# Mutating an antibody Fv against the thiosulfate sulfurtransferase RDL1

The target was mitochondrial thiosulfate sulfurtransferase RDL1 from Hanseniaspora.

Target sequence: MGSNPSSLKLHDFNSVNTIIASPDYPKNITLVDVREFSELQKSGKIPGAINVPFNSQPSAFKYDQATWEESFANVPKPALDQELVFYCAAGRRAKAAADVAAEAGYENLGVYTGSFTDWQNNKGKTEAV

Starting Fv, numbered sequentially along each chain: VH: EVQLLESGGDLIQPGGSLRLSCAASGVTISKNYFSWVRQAPGKGLEWVSIIYIIGLIDYADSVKGRFTISRDNSKNTLYLQMHSLRAEDTAVYYCARLNLLLDMDVWGKGTTVTVSS VL: DIVMTQSPSFLSASVGDRVTITCRASQGIDDELAWYQQKPGKAPKLLIQADLKLASGVPSRFSGSGSGTEFTLTISSLQPEDFATYYCQQEYGDSWTFGQGTKVEIK

Folding the sequences together gives this model.
């Protein structure tokens, strides 16, 4: 299927900051940091985000359950109906990861296009890894 | 076998418009990432634009507002619509398919655009 | 934009030599760098992917290394078919940039 802009939400700093402040977070929305782990070690991450590195694991959201558990031992695979919001350093990998998740059957997808660079520029709260 | 063939390059005056085409075979345009990359005579490579599968688009700053990437799934063809052309847009224009890591793993042979008064 | 600076711009070497080309980024780009090879009159060809794996059909004498701001392409034993211009490209930012190129010629 080609582009489906109506099924993809675009987020900015304020909307992500609202997400992490919600009492339902992180159960209602999964933030997915698709940077490589070494990037998180240097900068931290948005609080509560899971790390699914895009360059080393580009097909992760297409994995079956067994492959996911082998690759991400302490990160439960999000259910297909879970809302996912992807971010990376500047947005490119996040857009690509959302494409992979859409192909895998995830229907509630968003991208934080400004990503961690925008988060840092707005002095967003970070969590050490 | 994935193959990409660009066409539509021409000699044009500054301020003119031109549309480049990239016909794809062995790959479905709507299920793949595509970019345009250009190379001025005797110069290096310059990325121009990408279209993602989901339909998001990024442009190089040098072409924003003047160039539009698009695709026609029924013709399996990628386009680059260029307006307000300048001498510095003179280049060979390549279309490229990107893999999952967003590296350009298949390239067309290029089409030449010359902007000269 | 992230500026990519290649060193050297031009390299003359003999068949069998170990060749190294360096690419420096103007800011940290972690591992988000690919290498391309371009022969005269031809389109570029992907050589080393952003995960440092060789692209399909690329000989094992090619390797990439580095992270952050400093990256190296190595040809362990230069062959006659390796005469080309080599480009690095960062894939980190929202505006992708290439290095200026390194032309490799045989002595």
């Amino acid at each position: 299927m080609g582009s489906n802009p109506s099924s993809l939400k675009l987020h900015d700093f304020n909307s992500v900051n609202t997400i992490i402040a919600s009492p339902d977070y992180p159960k209602n929305i999964t933030l997915v940091d698709v940077r490589e782990f070494s990037e998180l070690q240097k900068s931290g991450k948005i609080p509560g985000a899971i790390n699914v590195p895009f360059n080393s694991q580009p097909s992760a959201f297409k994995y079956d359950q067994a492959t996911w558990e082998e690759s991400f031992a302490n990160v439960p695979k999000p259910a297909l109906d879970q809302e996912l919001v992807f971010y990376c350093a500047a947005g490119r990998r996040a857009k690509a990861a959302a494409d992979v998740a859409a192909e895998a059957g995830y229907e509630n997808l968003g991208v934080y296009t400004g990503s961690f660079t925008d988060w840092q520029n707005n002095k967003g709260k970070t969590e050490a890894v | 076998e994935v193959q990409l063939l660009e066409s539509g390059g021409d000699l044009i005056q500054p301020g003119g418009s031109l549309r480049l085409s990239c016909a794809a075979s062995g790959v479905t345009i709507s299920k793949n990432y595509f970019s345009w990359v250009r190379q001025a005579p005797g110069k290096g490579l310059e990325w121009v634009s990408i279209i993602y599968i989901i339909g998001l688009i990024d442009y190089a700053d040098s072409v924003k507002g003047r160039f539009t990437i698009s695709r026609d799934n029924s013709k399996n063809t990628l386009y680059l619509q260029m307006h307000s052309l300048r001498a510095e847009d003179t280049a060979v224009y390549y279309c490229a398919r990107l893999n999952l890591l967003l590296d350009m793993d298949v390239w067309g042979k290029g089409t030449t655009v010359t902007v000269s008064s | 934009d992230i500026v990519m600076t290649q060193s050297p711009s031009f390299l003359s070497a003999s068949v069998g030599d170990r060749v190294t080309i360096t690419c420096r980024a103007s800011q940290g780009i972690d591992d988000e760098l690919a290498w391309y090879q371009q022969k005269p009159g031809k389109a570029p060809k992907l050589l080393i992917q952003a995960d440092l794996k060789l692209a399909s059909g690329v000989p094992s004498r090619f390797s990439g290394s580095g992270s952050g701001t400093e990256f190296t392409l190595t040809i362990s034993s230069l062959q006659p078919e390796d005469f080309a211009t080599y480009y690095c490209q960062q894939e980190y930012g929202d505006s992708w940039t290439f290095g200026q190129g390194t032309k490799v010629e045989i002595k």

All structures and binding outcomes here were computed, not measured.

## Heavy Y52F

With heavy Y52F, predicted binding was about unchanged from the starting design, which was retained. In CDR-H2, phenylalanine kept tyrosine's contact with target Lys95 and also touched Ala96, while light Asp30 lost its salt bridge to target Lys42. The hydroxyl appeared dispensable.

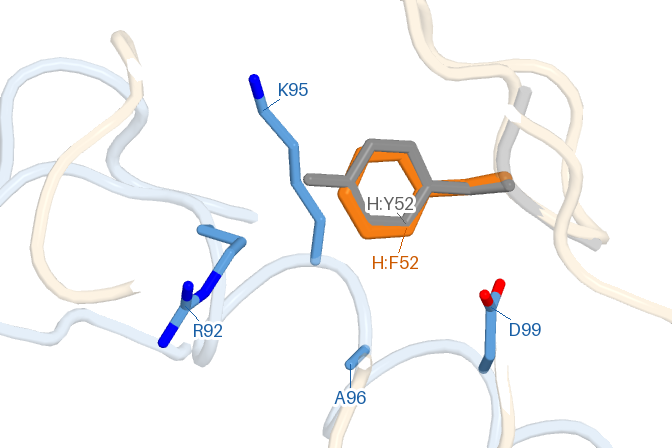
Heavy Y52F (old side chain gray, new orange) with target Arg92, Lys95, Ala96 and Asp99 (blue). Throughout, dashed lines are the polar contacts of just the one model drawn; some don't hold up in repeat predictions, and the text doesn't count them.

## Heavy L100V and light W96Y

Where heavy L100V and light W96Y were made together, predicted affinity fell sharply. Heavy Leu100 in CDR-H3 had only grazed the target, whereas light Trp96 in CDR-L3 had rested against target Arg92. The mutant could not be placed reliably, so neither smaller side chain could be singled out.

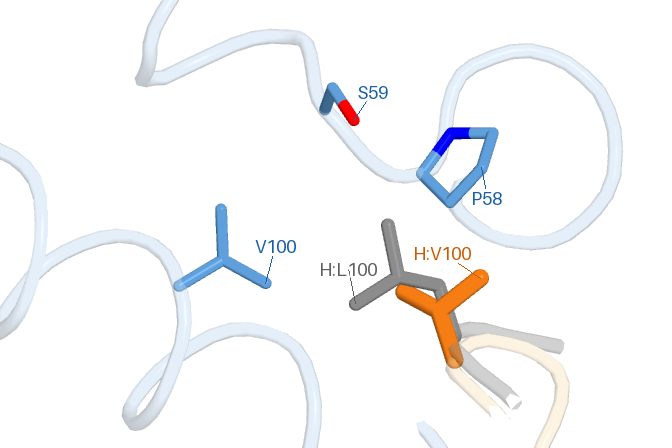
Heavy L100V with target Pro58, Ser59 and Val100.

## Light D30E

The binder bearing light D30E was predicted to perform much like the best design so far, which stayed in place. The longer CDR-L1 acid still paired with target Lys42 and still lay against the like-charged Glu39, so attraction and repulsion presumably both persisted.

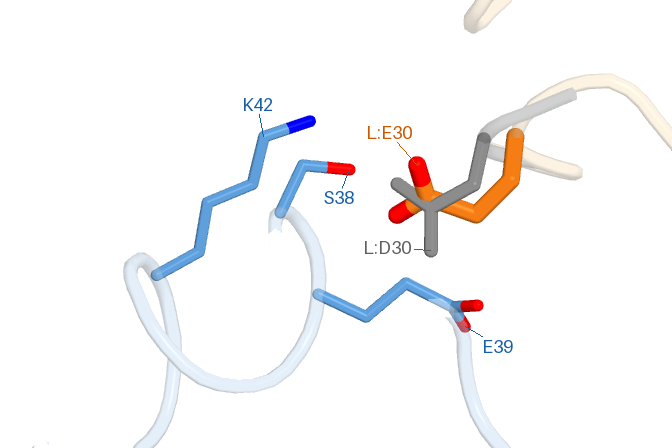
Light D30E with target Ser38, Glu39 and Lys42.

## Heavy Y33W and light D30Y

Incorporating heavy Y33W and light D30Y boosted predicted affinity greatly, and both were carried forward. In CDR-H1, tryptophan gave up a hydrogen bond to the target's Ala96 backbone, kept one to Asp99, and extended its packing to Val100. Light Tyr30 lay against target Glu39 and Lys42, shedding both the repulsion and the salt bridge.

Around target Arg92, backbone hydrogen bonds from light Gly93 and Asp94 replaced one from light Glu91, and light Glu32 lost a salt bridge. Broader packing and less charge conflict could both have helped, but neither mutation was tested alone.

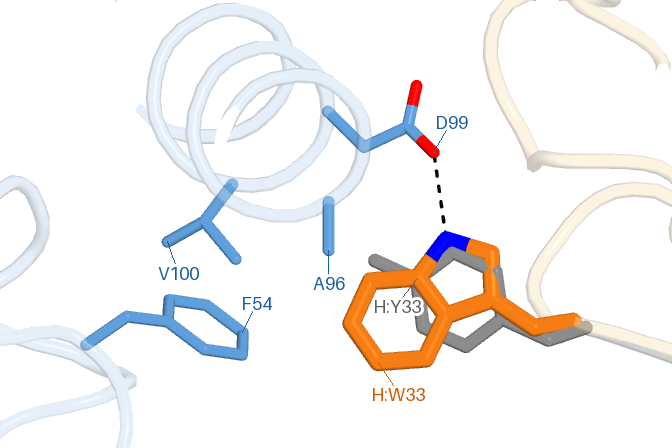
Heavy Y33W with target Phe54, Ala96, Asp99 and Val100.

## Heavy D58I

For heavy D58I, predicted binding was greatly weakened relative to the best design so far. This CDR-H2 aspartate had formed a salt bridge with target Lys95, which isoleucine cannot do. No reliable binding pose emerged, suggesting that the charge pair helped anchor the Fv.

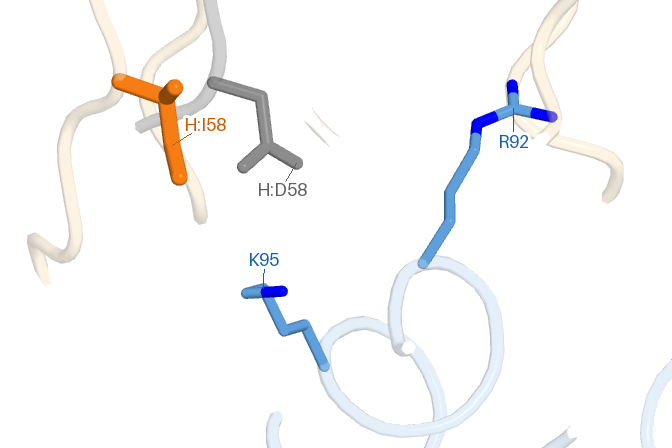
Heavy D58I with target Arg92 and Lys95.

## Light E32D

With light E32D, predicted affinity climbed, making this the best design so far. The shorter CDR-L1 acid lost some packing against target Arg93 but kept its salt bridge there and its hydrogen bond to Asn55. It also no longer crowded the like-charged Glu39, a plausible source of the gain. Heavy Leu102 additionally reached target Phe54.

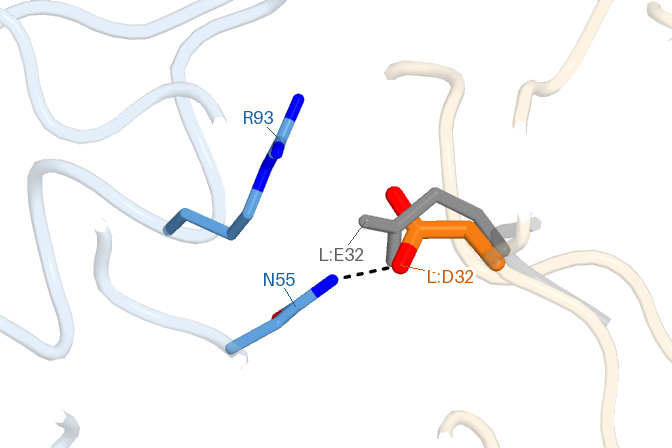
Light E32D with target Asn55 and Arg93.

## Heavy L100Y and light Y30D

The mutant bearing heavy L100Y and light Y30D was predicted to fall far short of the best design so far. Heavy Tyr100 kept leucine's contact with target Pro58 and added a hydrogen bond to Lys62. Light Asp30 brought back the repulsion with target Glu39 without a salt bridge to Lys42. That charge conflict was a plausible but unisolated cause, as contacts with target Phe54, Arg92 and Ala96 also dropped away.

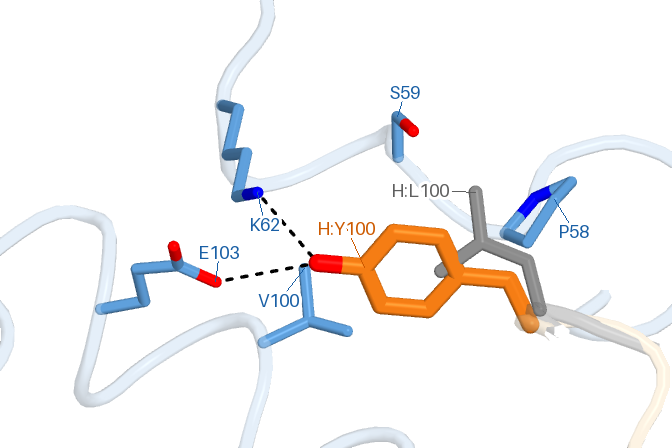
Heavy L100Y with target Pro58, Ser59, Lys62, Val100 and Glu103.

## Light E91I

Incorporating light E91I sharply reduced predicted affinity. Neither side chain at this CDR-L3 position touched the target consistently, so direct contacts did not explain the result. Heavy Trp47 and Leu102 lost hold of target Arg92 and Phe54, respectively, hinting that the glutamate supported the surrounding structure.

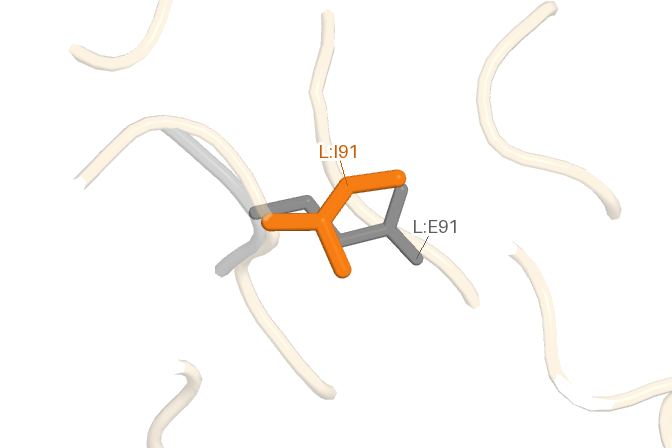
Light E91I, with no target residue close enough to draw.

## Light Y92H

For light Y92H, predicted binding was weaker than in the best design so far. Histidine kept this CDR-L3 position's contact with target Ala89, but light Asp32 came close to the like-charged Glu39. The smaller, more polar ring may have filled the site less well.

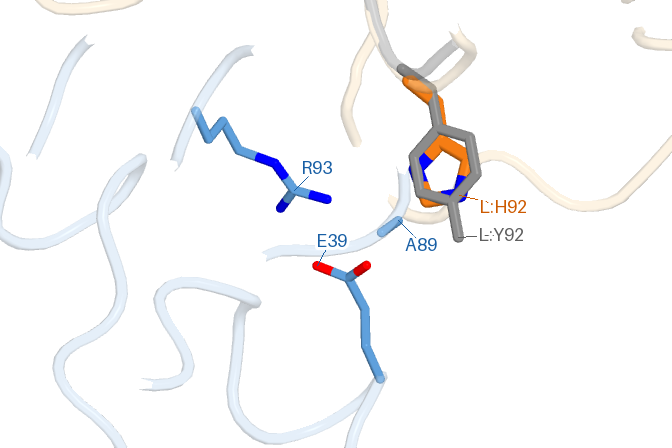
Light Y92H with target Glu39, Ala89 and Arg93.

## Light G93V

Where light G93V was made, predicted affinity slipped. Both residues merely brushed target Ala90 and Arg92, so local contacts offered no explanation. Glycine may have allowed CDR-L3 a backbone shape that branched valine resists.

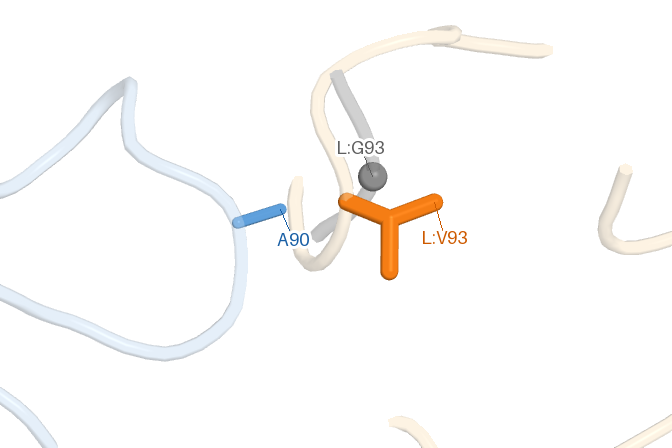
Light G93V with target Ala90.

## Light Y92R

The binder bearing light Y92R was predicted to underperform the best design so far. Arginine formed a salt bridge with target Glu39, but left Ala89 and approached the positively charged Arg93. Together with the histidine result, this suggested that a large, neutral ring suited the position.

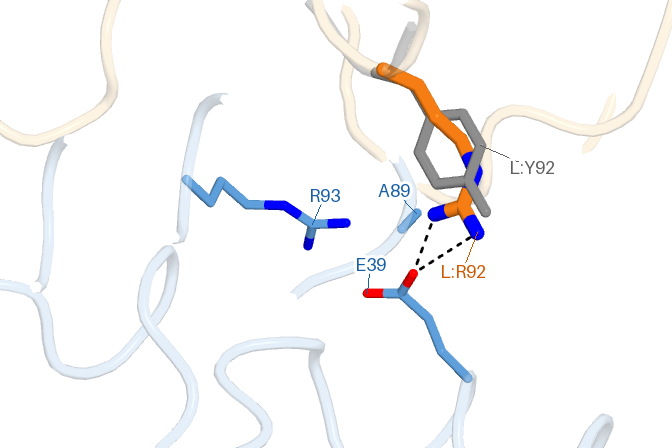
Light Y92R with target Glu39, Ala89 and Arg93.

## Heavy Y52D and light Y30S

Incorporating heavy Y52D and light Y30S cut predicted affinity drastically. Heavy Tyr52 had covered target Lys95 and Ala96, and light Tyr30 had covered Glu39 and Lys42. With both rings replaced by small polar groups, no dependable complex was modelled, and either loss could have been responsible.

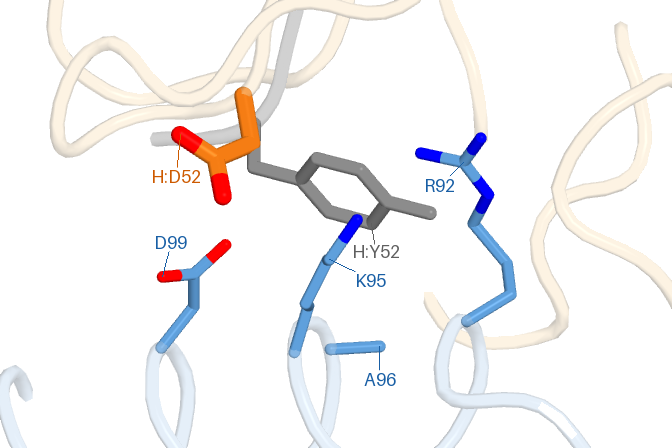
Heavy Y52D with target Arg92, Lys95, Ala96 and Asp99.

## Heavy L102I

For heavy L102I, predicted binding was weakened relative to the best design so far. The CDR-H3 isoleucine retained contacts with target Phe54 and Ala96 and added Arg92. However, Arg92 lost its contact with heavy Trp47 and its hydrogen bond to the light Asp94 backbone. Branching nearer the backbone may have disturbed the fit around that arginine.

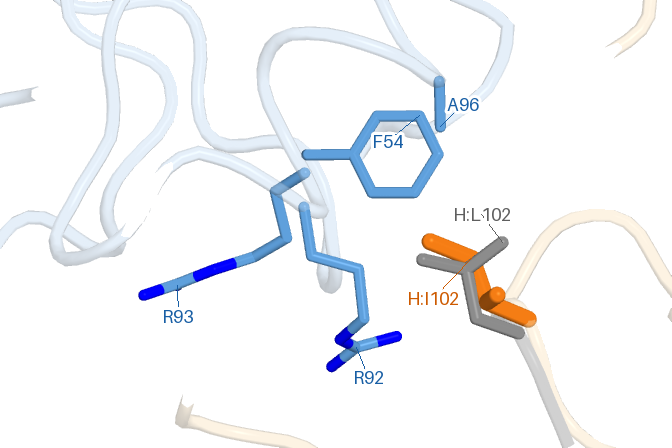
Heavy L102I with target Phe54, Arg92, Arg93 and Ala96.

## Heavy W33H and light W96E

Where heavy W33H and light W96E were combined, predicted affinity declined. Heavy His33 kept the hydrogen bond to target Asp99 but no longer reached Val100. Light Glu96 stayed against target Arg92 and added a salt bridge, while several neighboring contacts rearranged. The new charge pair apparently could not offset the loss of two large rings, though their separate effects were unknown.

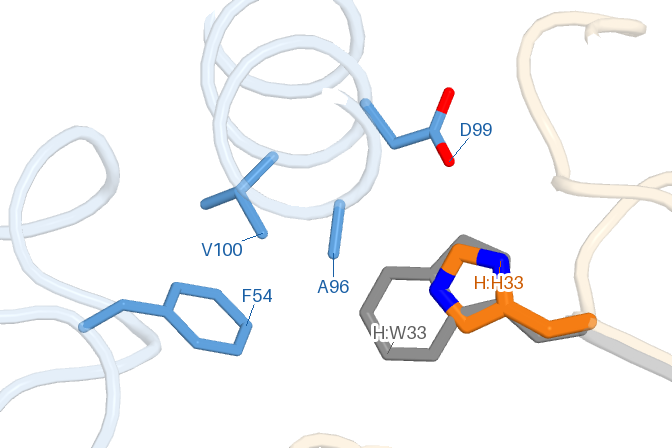
Heavy W33H with target Phe54, Ala96, Asp99 and Val100.

## Heavy I53F

The mutant bearing heavy I53F was predicted to trail the best design so far. In CDR-H2, phenylalanine preserved the packing and backbone hydrogen bond to target Asp99 and also touched Glu103. Heavy Leu56 and Leu102 lost contact with target Leu10 and Phe54, respectively, so the added bulk may have displaced useful hydrophobic packing.

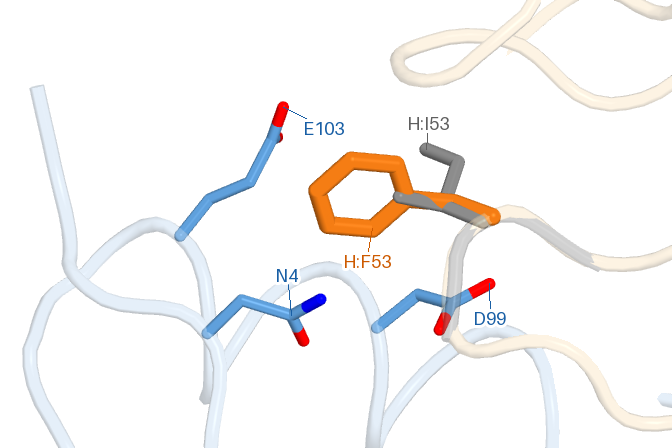
Heavy I53F with target Asn4, Asp99 and Glu103.

## Heavy I54L

Incorporating heavy I54L raised predicted affinity, and it was carried forward. The CDR-H2 leucine kept its contacts with target Leu8 and Asp99, including the backbone hydrogen bond, and exchanged Pro5 for Ala102. Branching farther from the backbone probably let it settle better against the target helix.

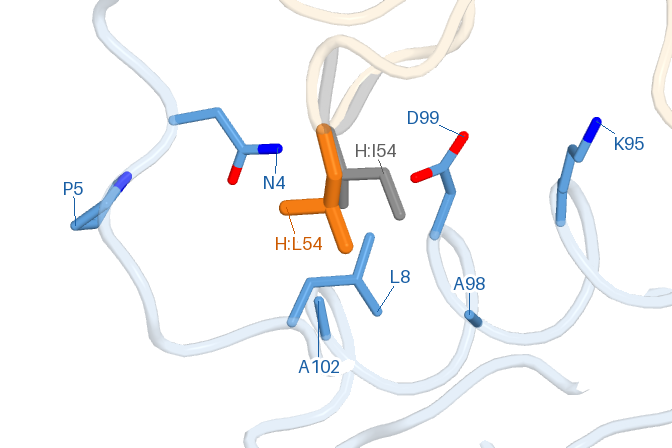
Heavy I54L with target Pro5, Leu8, Asp99 and Ala102.

## Heavy Y52D and light S95D

For heavy Y52D with light S95D, predicted binding was far weaker than in the best design so far, and the pose was uncertain. Heavy Tyr52 had lain against target Lys95 and Ala96, while light Ser95 in CDR-L3 had only skimmed Arg92. Both mutants containing Y52D fared very poorly, which cast suspicion on losing that ring without isolating it.

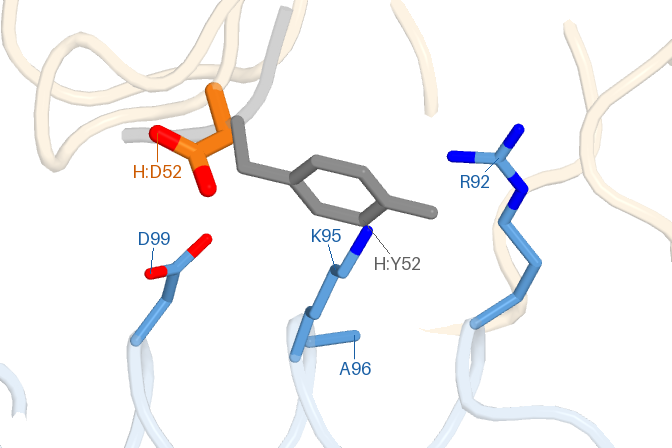
Heavy Y52D with target Arg92, Lys95, Ala96 and Asp99.

## The final design and what the target favored

The best design overall combined heavy Y33W and I54L with light D30Y and E32D. It had a confidently modelled interface and was predicted to bind far better than the starting Fv.

Final sequence: VH: EVQLLESGGDLIQPGGSLRLSCAASGVTISKNWFSWVRQAPGKGLEWVSIIYILGLIDYADSVKGRFTISRDNSKNTLYLQMHSLRAEDTAVYYCARLNLLLDMDVWGKGTTVTVSS VL: DIVMTQSPSFLSASVGDRVTITCRASQGIYDDLAWYQQKPGKAPKLLIQADLKLASGVPSRFSGSGSGTEFTLTISSLQPEDFATYYCQQEYGDSWTFGQGTKVEIK

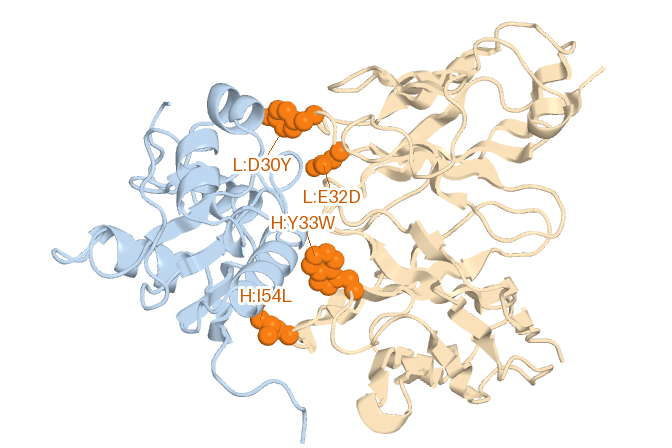
The final complex, with the target pale blue, the binder pale orange and the mutated side chains as orange spheres.

The predictions favored an interface centered on the target helix running from Arg92 to Ala102. Its positive charges suited well-placed acids: heavy Asp58 for Arg92 and Lys95, and the short light Asp32 for Arg93. Target Asp99 took hydrogen bonds from heavy Trp33 and the backbone of heavy positions 53 and 54.

Around these, the predictions favored aromatic rings at heavy 33 and 52 and light 30, 92 and 96, although only light 92 had its ring's size and polarity tested alone. Aliphatic shape mattered too: leucine was preferred at heavy 54, beside target Leu8 and Ala102, and at heavy 102, beside Phe54 and Ala96. Isoleucine was preferred to phenylalanine at heavy 53.

The predictions argued against acids crowding target Glu39, removing the charge at heavy 58, and trading a ring for a salt bridge. They also favored retaining light Glu91 and Gly93, despite how little either touched the target.